# A helical minibinder against a Comamonadaceae chaperone ATPase

The target is an ATPase with chaperone activity from Comamonadaceae, and the sequence used here may be one domain of it. Its largely helical site mixes acidic and neutral polar side chains with aliphatic and aromatic ones. The chemical problem is to cover such a surface while repaying the cost of stripping water from its polar groups.

Target sequence: MDDTSQIQPPASFADLFRSRAGVLKTPIAEVVARYELCDDLACHLVEQAQTLYHSGNSSEEGVLLGFHSALAAEGSVVTAVEAGWVIQRLAELLEWKAPRLPDGAESA

Starting design, an 86-residue minibinder: SRAERRGRNFLLRLRVYVMFFLDNGIVKDKDLLKVVEAAMAGEDVEKSLESFLRYAESLAKKDGLVEIDELVKAIRRQLRELRRAQ

A model of the two together, with the target as the first chain:
């Protein structure tokens, strides 16, 4: 309980849940819970992304787009906008070029 | 529990890896997706991981796929963590 401390999602993540007027459409506690899930996914995909890249079967962009496709697939634990965020976060953690995503950034 | 939550999150990542393998032709065995989805539906995370592990080990030996070998190692690490957390 004490180690769950005051986690505040970054603006990039919170913006996924805002209207055009800038008002959160989702209770902050839920936004925090979604952030924790999405950040955990990104952090734990780093090692596997590196493994797949170094196997020689995929480019950096290929790995990121493949993971995005898997995260955005029907039945996923995350939404399409969340999947886009996870991949942008993953690219940041890897220091790879952020990919152009099909629909991952569409929030409007 | 914390360990159970980590195990559940690991199962979600396994599905991501499996989808990637199938989408890129690294693995042709479509049943791998069904097996991971069955594992995700299981109530007992440890048993789910053990069941998936046995399937993955068989696939790795059959095809000699480095990507599956690395996944097997990751699953074994996760199982050790779950068992230690008791």
């Amino acid at each position: 309980m004490d180690d769950t401390s005051q986690i505040q999602p970054p603006a990039s993540f919170a913006d996924l849940f805002r209207s055009r007027a800038g008002v959160l459409k989702t209770p902050i506690a839920e936004v925090v819970a979604r952030y924790e899930l999405c950040d955990d996914l990104a952090c734990h995909l780093v090692e596997q992304a590196q493994t797949l890249y170094h196997s020689g079967n995929s480019s950096e962009e290929g790995v990121l787009l493949g993971f995005h496709s898997a995260l955005a697939a029907e039945g996923s634990v995350v939404t399409a906008v969340e999947a886009g965020w996870v991949i942008q976060r993953l690219a940041e953690l890897l220091e790879w070029k952020a990919p152009r995503l099909p629909d991952g950034a569409e929030s409007a | 529990s914390r360990a159970e939550r980590r195990g559940r999150n690991f199962l979600l990542r396994l599905r991501v890896y499996v989808m990637f393998f199938l989408d890129n032709g690294i693995v042709k065995d479509k049943d791998l997706l069904k097996v991971v989805e069955a594992a995700m539906a299981g109530e007992d995370v440890e048993k789910s991981l053990e069941s998936f592990l046995r399937y993955a080990e068989s696939l790795a030996k059959k095809d000699g796929l480095v990507e599956i070998d690395e996944l097997v190692k990751a699953i074994r690490r996760q199982l050790r963590e779950l068992r230690r957390a008791q």

All structures and binding outcomes here are computed estimates, and none has been tested by experiment. Each trial makes one or more replacements in the running best, and they are carried forward only if the variant ranks above it.

## Helix 4 and the middle of helix 1

Trial 1 makes E67F+A74R in binder helix 4. The starting design has no reliably modelled binding position, so neither old residue has assignable partners. Versus the running best, E67F+A74R is predicted to bind worse. The variant cannot be placed reliably either, which leaves the decline unexplained.

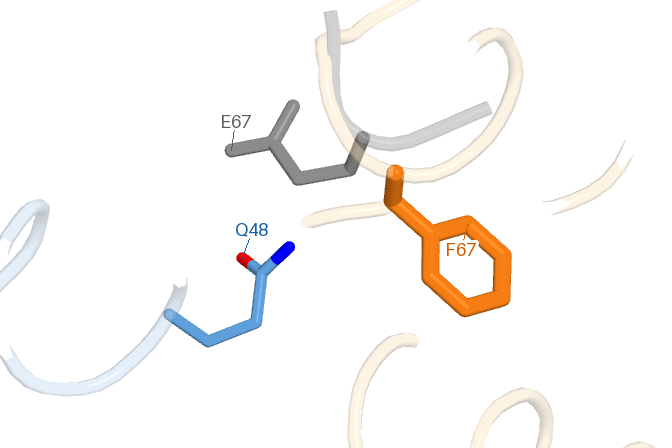
E67F near target Q48, with the old binder laid onto the new pose; in the close-ups, old side chains are gray, new ones orange and target residues blue. In every panel, a dashed line is a polar contact in that particular model; the text goes by what most predictions agree on, which may be fewer bonds.

Trial 2 makes R13A in binder helix 1, where the arginine's partners are likewise uncertain. R13A greatly improves predicted binding and is carried forward. The binder now takes a well-defined position, with its A13 against target H44 and L45. A methyl group probably lets the helix approach closely where a long, charged side chain cannot be accommodated.

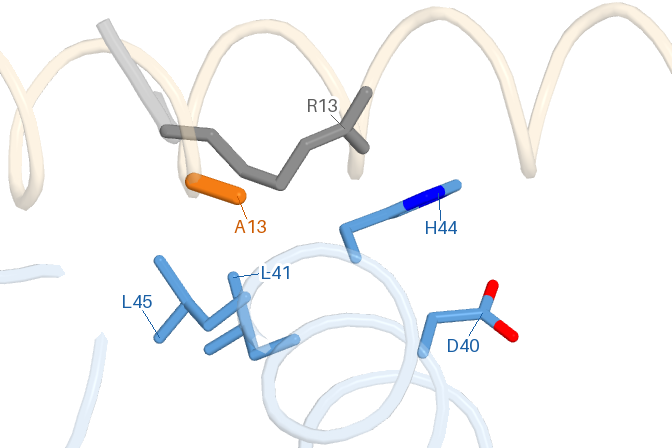
R13A with target D40, L41, H44 and L45.

## The acidic patch and the polar rim

Trial 3 makes R5V+F10N+V66Y. Binder R5 forms a salt bridge with target E36, binder F10 rests on target H44, and binder V66 grazes target T51 and S55. The change hurts predicted binding severely. Binder V5 has no lasting partner, N10 lies against target H44 and hydrogen-bonds to it, and binder Y66 only brushes target S55. Hydrogen bonds from the binder's R6 backbone to target H44 and from binder E67 to target S55 disappear. These losses and the missing salt bridge may contribute, but no replacement can be singled out.

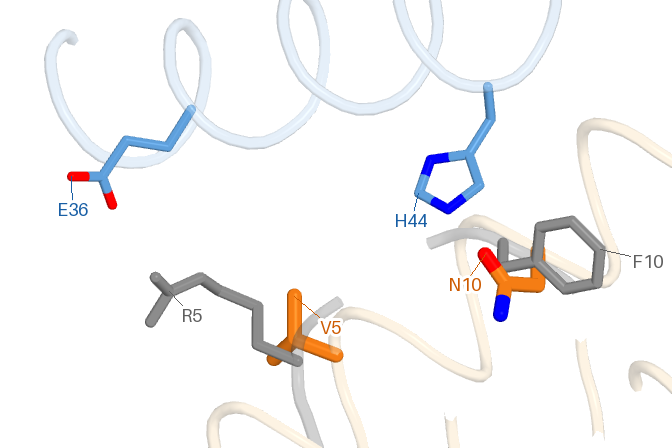
F10N and R5V with target E36 and H44.

Trial 4 makes R6I+E67R. Binder R6 pairs with target D40 and makes a backbone hydrogen bond to target H44, while binder E67 hydrogen-bonds to target S55 and N57. Versus the running best, R6I+E67R is predicted to bind far worse. Binder I6 keeps only the backbone bond, and R67 just reaches target L52 and S55. Giving up polar interactions on both helices at once is the likely cost, although each replacement's share is unknown.

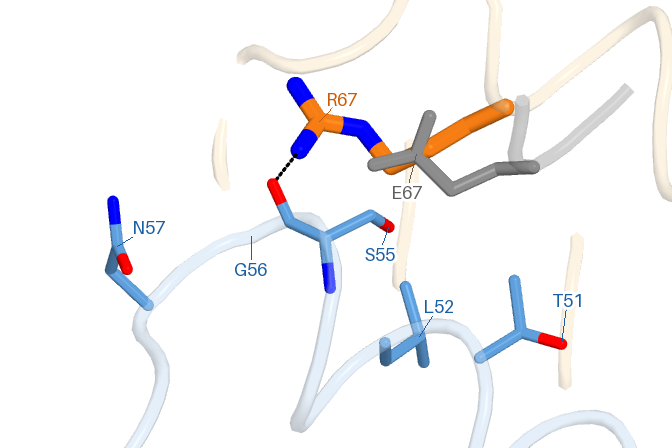
E67R with target T51, L52, S55, G56 and N57.

## The flanks of helix 1 and the rim at helix 4

Trial 5 makes L12A+D63V. Binder L12 lies against target V77, whereas binder D63, in helix 3, has no persistent contact with the target. L12A+D63V improves predicted binding, and both replacements are kept. Binder A12 still meets target V77, and binder V63 remains unengaged. A smaller residue at position 12 may ease the fit, but the contacts do not explain the gain or show which replacement provides it.

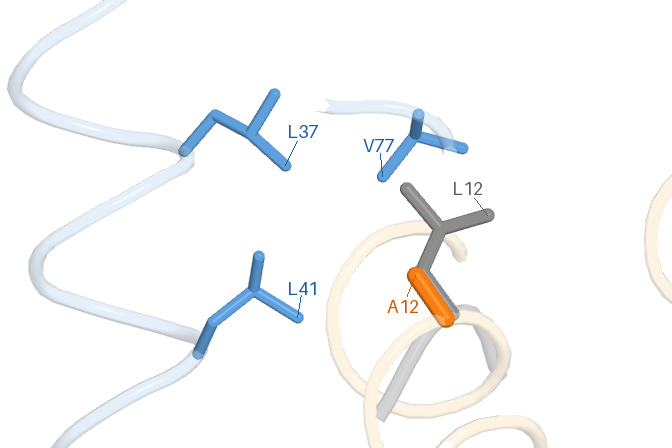
L12A with target L37, L41 and V77.

Trial 6 makes F10I+R15K. Binder F10 covers target H44, and binder R15 skims target A70, E74, G75 and S76. The change hurts predicted binding. Binder I10 retains the histidine contact, K15 brushes only target G75, and binder A13 loses touch with target H44. The branched isoleucine may seat the helix differently, or lysine may suit the target loop less well than arginine's broad guanidinium group.

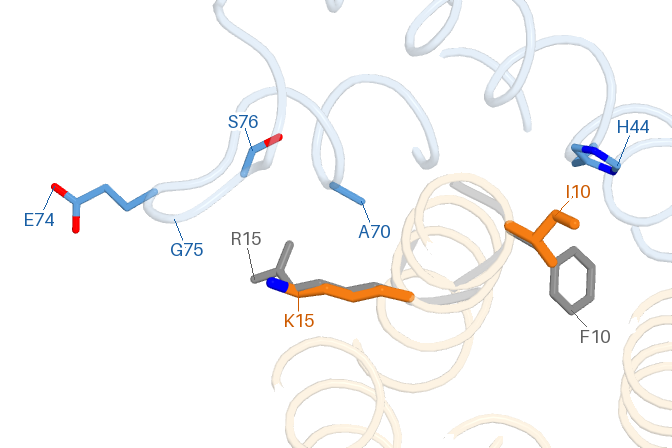
R15K and F10I with target H44, A70, E74, G75 and S76.

Trial 7 makes E67Y, replacing a glutamate that lies against target T51 and hydrogen-bonds to target S55 and N57. Versus the running best, E67Y is predicted to bind about equally well, so the glutamate stays. The tyrosine settles against target L52 and S55. Ring packing plausibly compensates for the lost hydrogen bonds, which are often worth little where water competes for them.

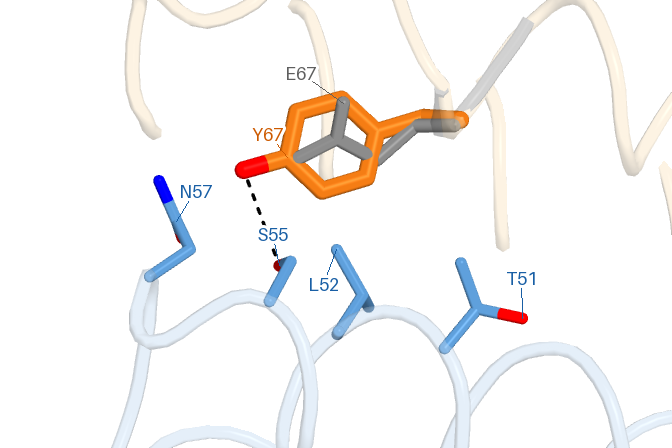
E67Y with target T51, L52, S55 and N57.

## The nonpolar patch and its surroundings

Trial 8 makes V16N. Binder V16 sits among target L45, F67, A70 and L71. V16N greatly weakens predicted binding. The asparagine finds no stable partner and the binder shifts, separating its A13 from target L45, its M19 from target A70 and its E67 from target N57. An amide is probably costly to bury among side chains that cannot replace its hydrogen bonds to water.

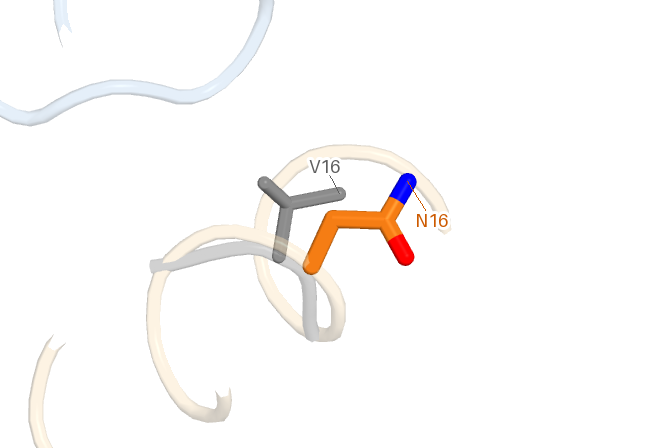
V16N, with the old binder laid onto the new pose and no target residue near enough to be drawn.

Trial 9 makes V16K, replacing the same valine in the same nonpolar cluster. The V16K change hurts predicted binding severely. The complex no longer has a dependable modelled arrangement. Lysine's charge and length are both likely to be ill suited to this hydrocarbon setting.

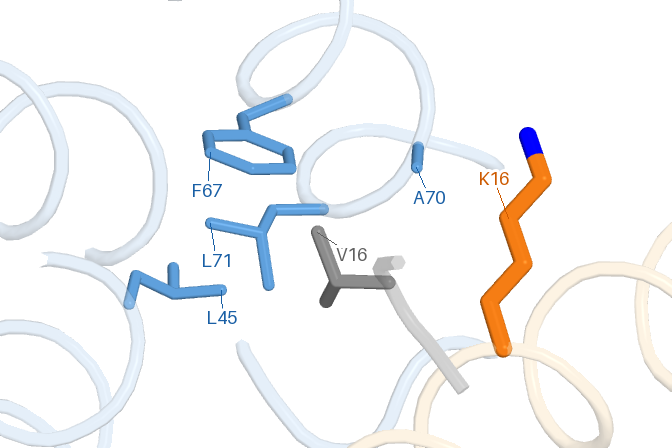
V16K with target L45, F67, A70 and L71.

Trial 10 makes L71S in binder helix 4, at a leucine with no sustained target contact. Versus the running best, L71S is predicted to bind worse. The serine grazes target T51, and the surrounding contacts rearrange. Binder F21 meets target L52, binder A74 meets target E47, and binder Q78 hydrogen-bonds to the backbone of target H44. Meanwhile, binder E67 loses its bond to target S55, and binder E70 leaves target T51. The leucine may support the binder's own helix packing and so shape the interface indirectly.

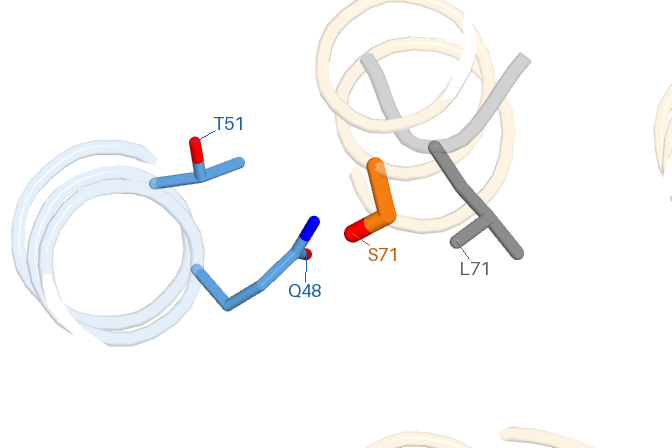
Binder L71S with target Q48 and T51.

Trial 11 makes V16T+R77E. Binder V16 occupies the nonpolar cluster, and binder R77 forms a salt bridge with target E47. V16T+R77E has essentially no effect on predicted binding and is not kept. Binder T16 holds target L45, F67 and L71 but not A70, while binder E77 has no regular partner. Threonine probably passes because it resembles valine in shape and its hydroxyl can bond back to its own helix. The salt bridge appears dispensable.

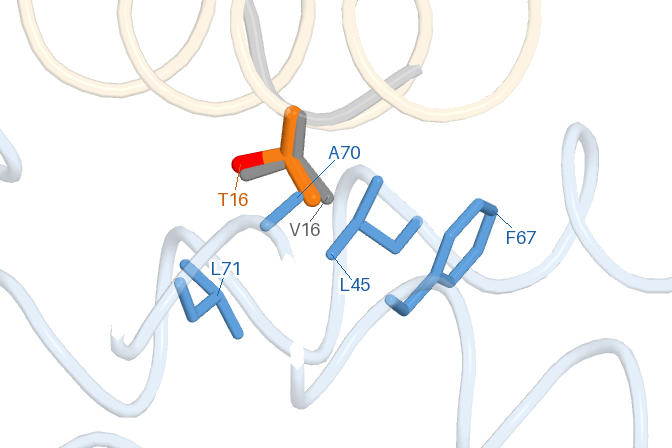
V16T with target L45, F67, A70 and L71.

Trial 12 makes V16A+R77K, starting from the same packed valine and paired arginine. The change is roughly neutral for predicted binding, and the running best stands. Binder A16 contacts only target L71, and binder K77 preserves the bridge to target E47. Although the replacements are not separated, leaving space in this cluster seems less costly than inserting an amide or a charge.

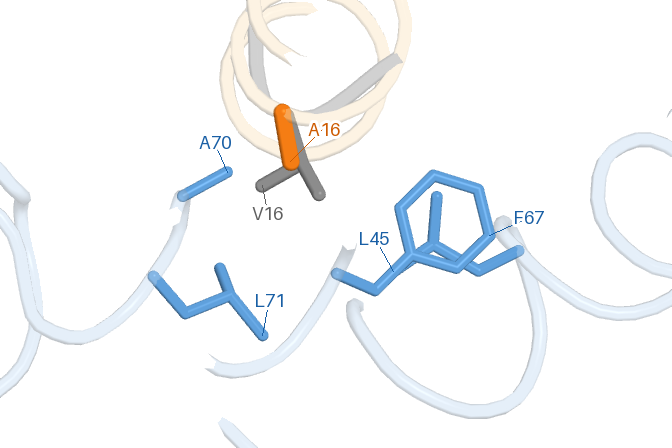
V16A with target L45, F67, A70 and L71.

## Around target D40, H44 and Q48

Trial 13 makes N9L. Binder N9 lies against target L37 and D40 and hydrogen-bonds to the aspartate. Versus the running best, N9L is predicted to bind worse. Leucine spreads across target L37, D40, L41 and H44, but the hydrogen bond is gone, as is the salt bridge from binder R5 to target E36. Broader packing apparently fails to repay covering a carboxylate without offering it a donor.

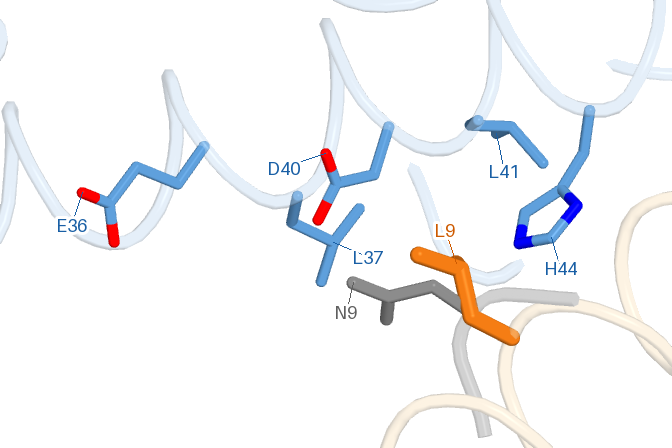
N9L with target E36, L37, D40, L41 and H44.

Trial 14 makes F10Q+L14Q+F21L. Binder F10 rests on target H44, binder L14 has no consistent partner, and binder F21 lightly touches target L52. F10Q+L14Q+F21L improves predicted binding, and all three replacements are carried forward. Binder Q10 adds a hydrogen bond to its packing against target H44, binder Q14 meets target Q48, and binder L21 remains marginal. Binder A13 also reaches target L41, while binder E70 gains contact with target E47 and a hydrogen bond to target Q48. Glutamines may match this polar strip better than hydrocarbons do, but the credit belongs to the set.

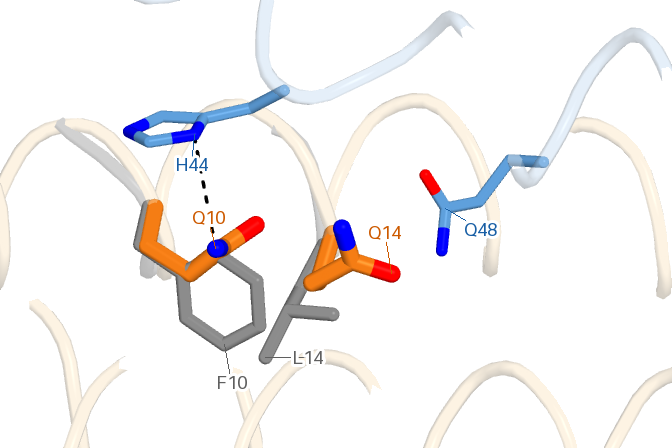
F10Q and L14Q with target H44 and Q48.

## Helix 1 and its adjoining loop

Trial 15 makes I26Y, at a binder loop residue that brushes target L52 and N57. The I26Y change is about neutral for predicted binding and is not kept. Tyrosine engages target L52 more fully, but binder E67 loses its hydrogen bond to target N57. The gain and the loss may cancel.

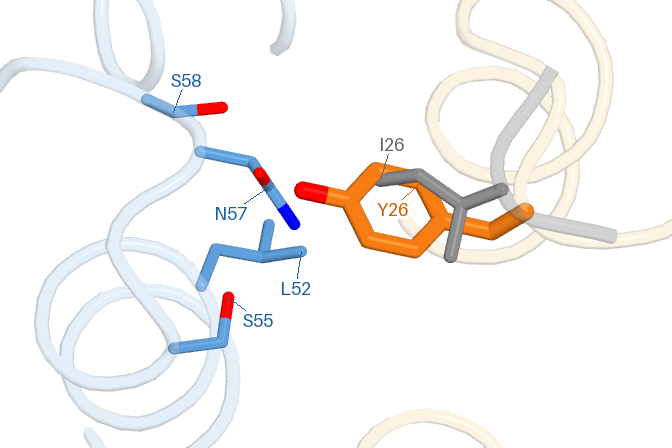
I26Y with target L52, S55, N57 and S58.

Trial 16 makes Y17H+M19Y. Binder Y17 spans target Q48, L52 and F67, and binder M19 rests on target A70. Versus the running best, Y17H+M19Y is predicted to bind far worse. Binder H17 keeps target Q48 and L52 but loses F67, while binder Y19 covers target A70 and A73. Binder R15 gains hydrogen bonds to the backbone of target A70 and E74, yet binder R2 loses its packing against target E36 and its salt bridges to E36 and D40. A smaller ring at one position and a bulkier residue at the other may tilt the helix, though their effects cannot be separated.

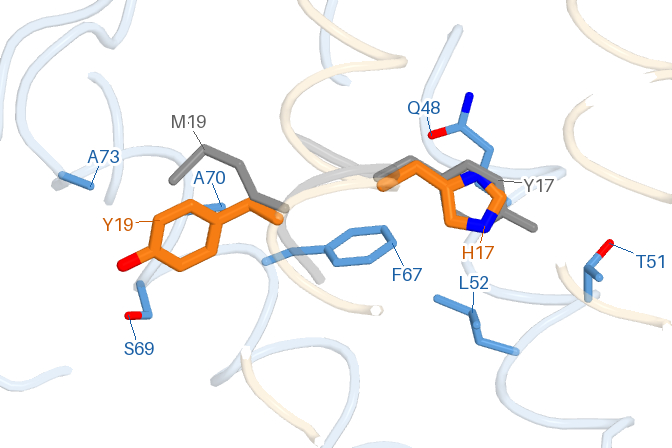
Y17H and M19Y with target Q48, L52, F67, A70 and A73.

Trial 17 makes Q10F+V16T+F52L. Binder Q10 touches and hydrogen-bonds to target H44, binder V16 sits in the nonpolar cluster, and binder F52, in helix 3, has no lasting target contact. Q10F+V16T+F52L has no appreciable effect on predicted binding and is not kept. Binder F10 still covers the histidine, binder T16 meets target L45, F67 and L71, and binder L52 stays unengaged. Binder Q14 trades packing for a hydrogen bond with target Q48, while binder E67 and E70 lose their bonds to target N57 and Q48, respectively. The result suggests that glutamine at position 10 is not essential to the gain in trial 14.

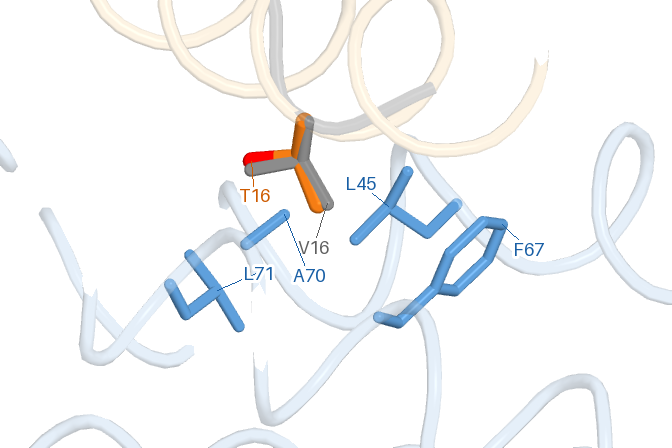
V16T with target L45, F67, A70 and L71.

## The interface as a whole

The best design in the series comes from trial 14 and carries F10Q+L12A+R13A+L14Q+F21L+D63V. It has a confidently modelled interface and is predicted to bind far better than the start.

Final sequence: SRAERRGRNQLAAQRVYVMFLLDNGIVKDKDLLKVVEAAMAGEDVEKSLESFLRYAESLAKKVGLVEIDELVKAIRRQLRELRRAQ

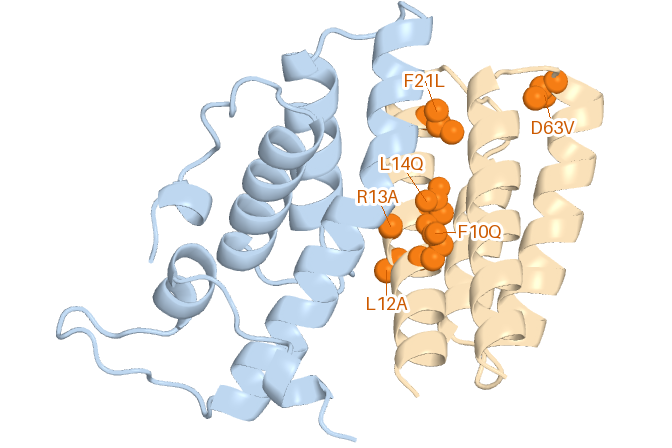
The final complex, with the target pale blue, the binder pale orange and the side chains that differ from the start as orange spheres.

The predictions favor a binder whose first helix follows the target's chemistry from acidic to nonpolar. At the acidic end, binder R2, R5 and R6 supply positive charge to the patch formed by target E36 and D40, and binder N9 supplies a hydrogen bond. In the middle, the clearest preference is for a small side chain at binder position 13, against target L41, H44 and L45. Alanine at binder position 12 and glutamines at 10 and 14 fit alongside it, though their support comes only from combined replacements.

At the nonpolar end, the predictions favor a compact, uncharged residue at binder position 16, with threonine and alanine apparently tolerated in place of valine. Binder Y17, M19 and the unvaried F20 extend the packing over target L52, V63, G66, F67 and A70. Helix 4 adds polar contacts through binder E67 and E70, although tyrosine serves about as well at 67.

The predictions disfavor arginine at binder position 13, asparagine or lysine at 16, leucine in place of the donor at 9, and serine in place of the leucine at 71. Combinations that remove binder R5, R6 or Y17 also fare badly, and added contacts are no assurance of better predicted binding when they displace existing ones.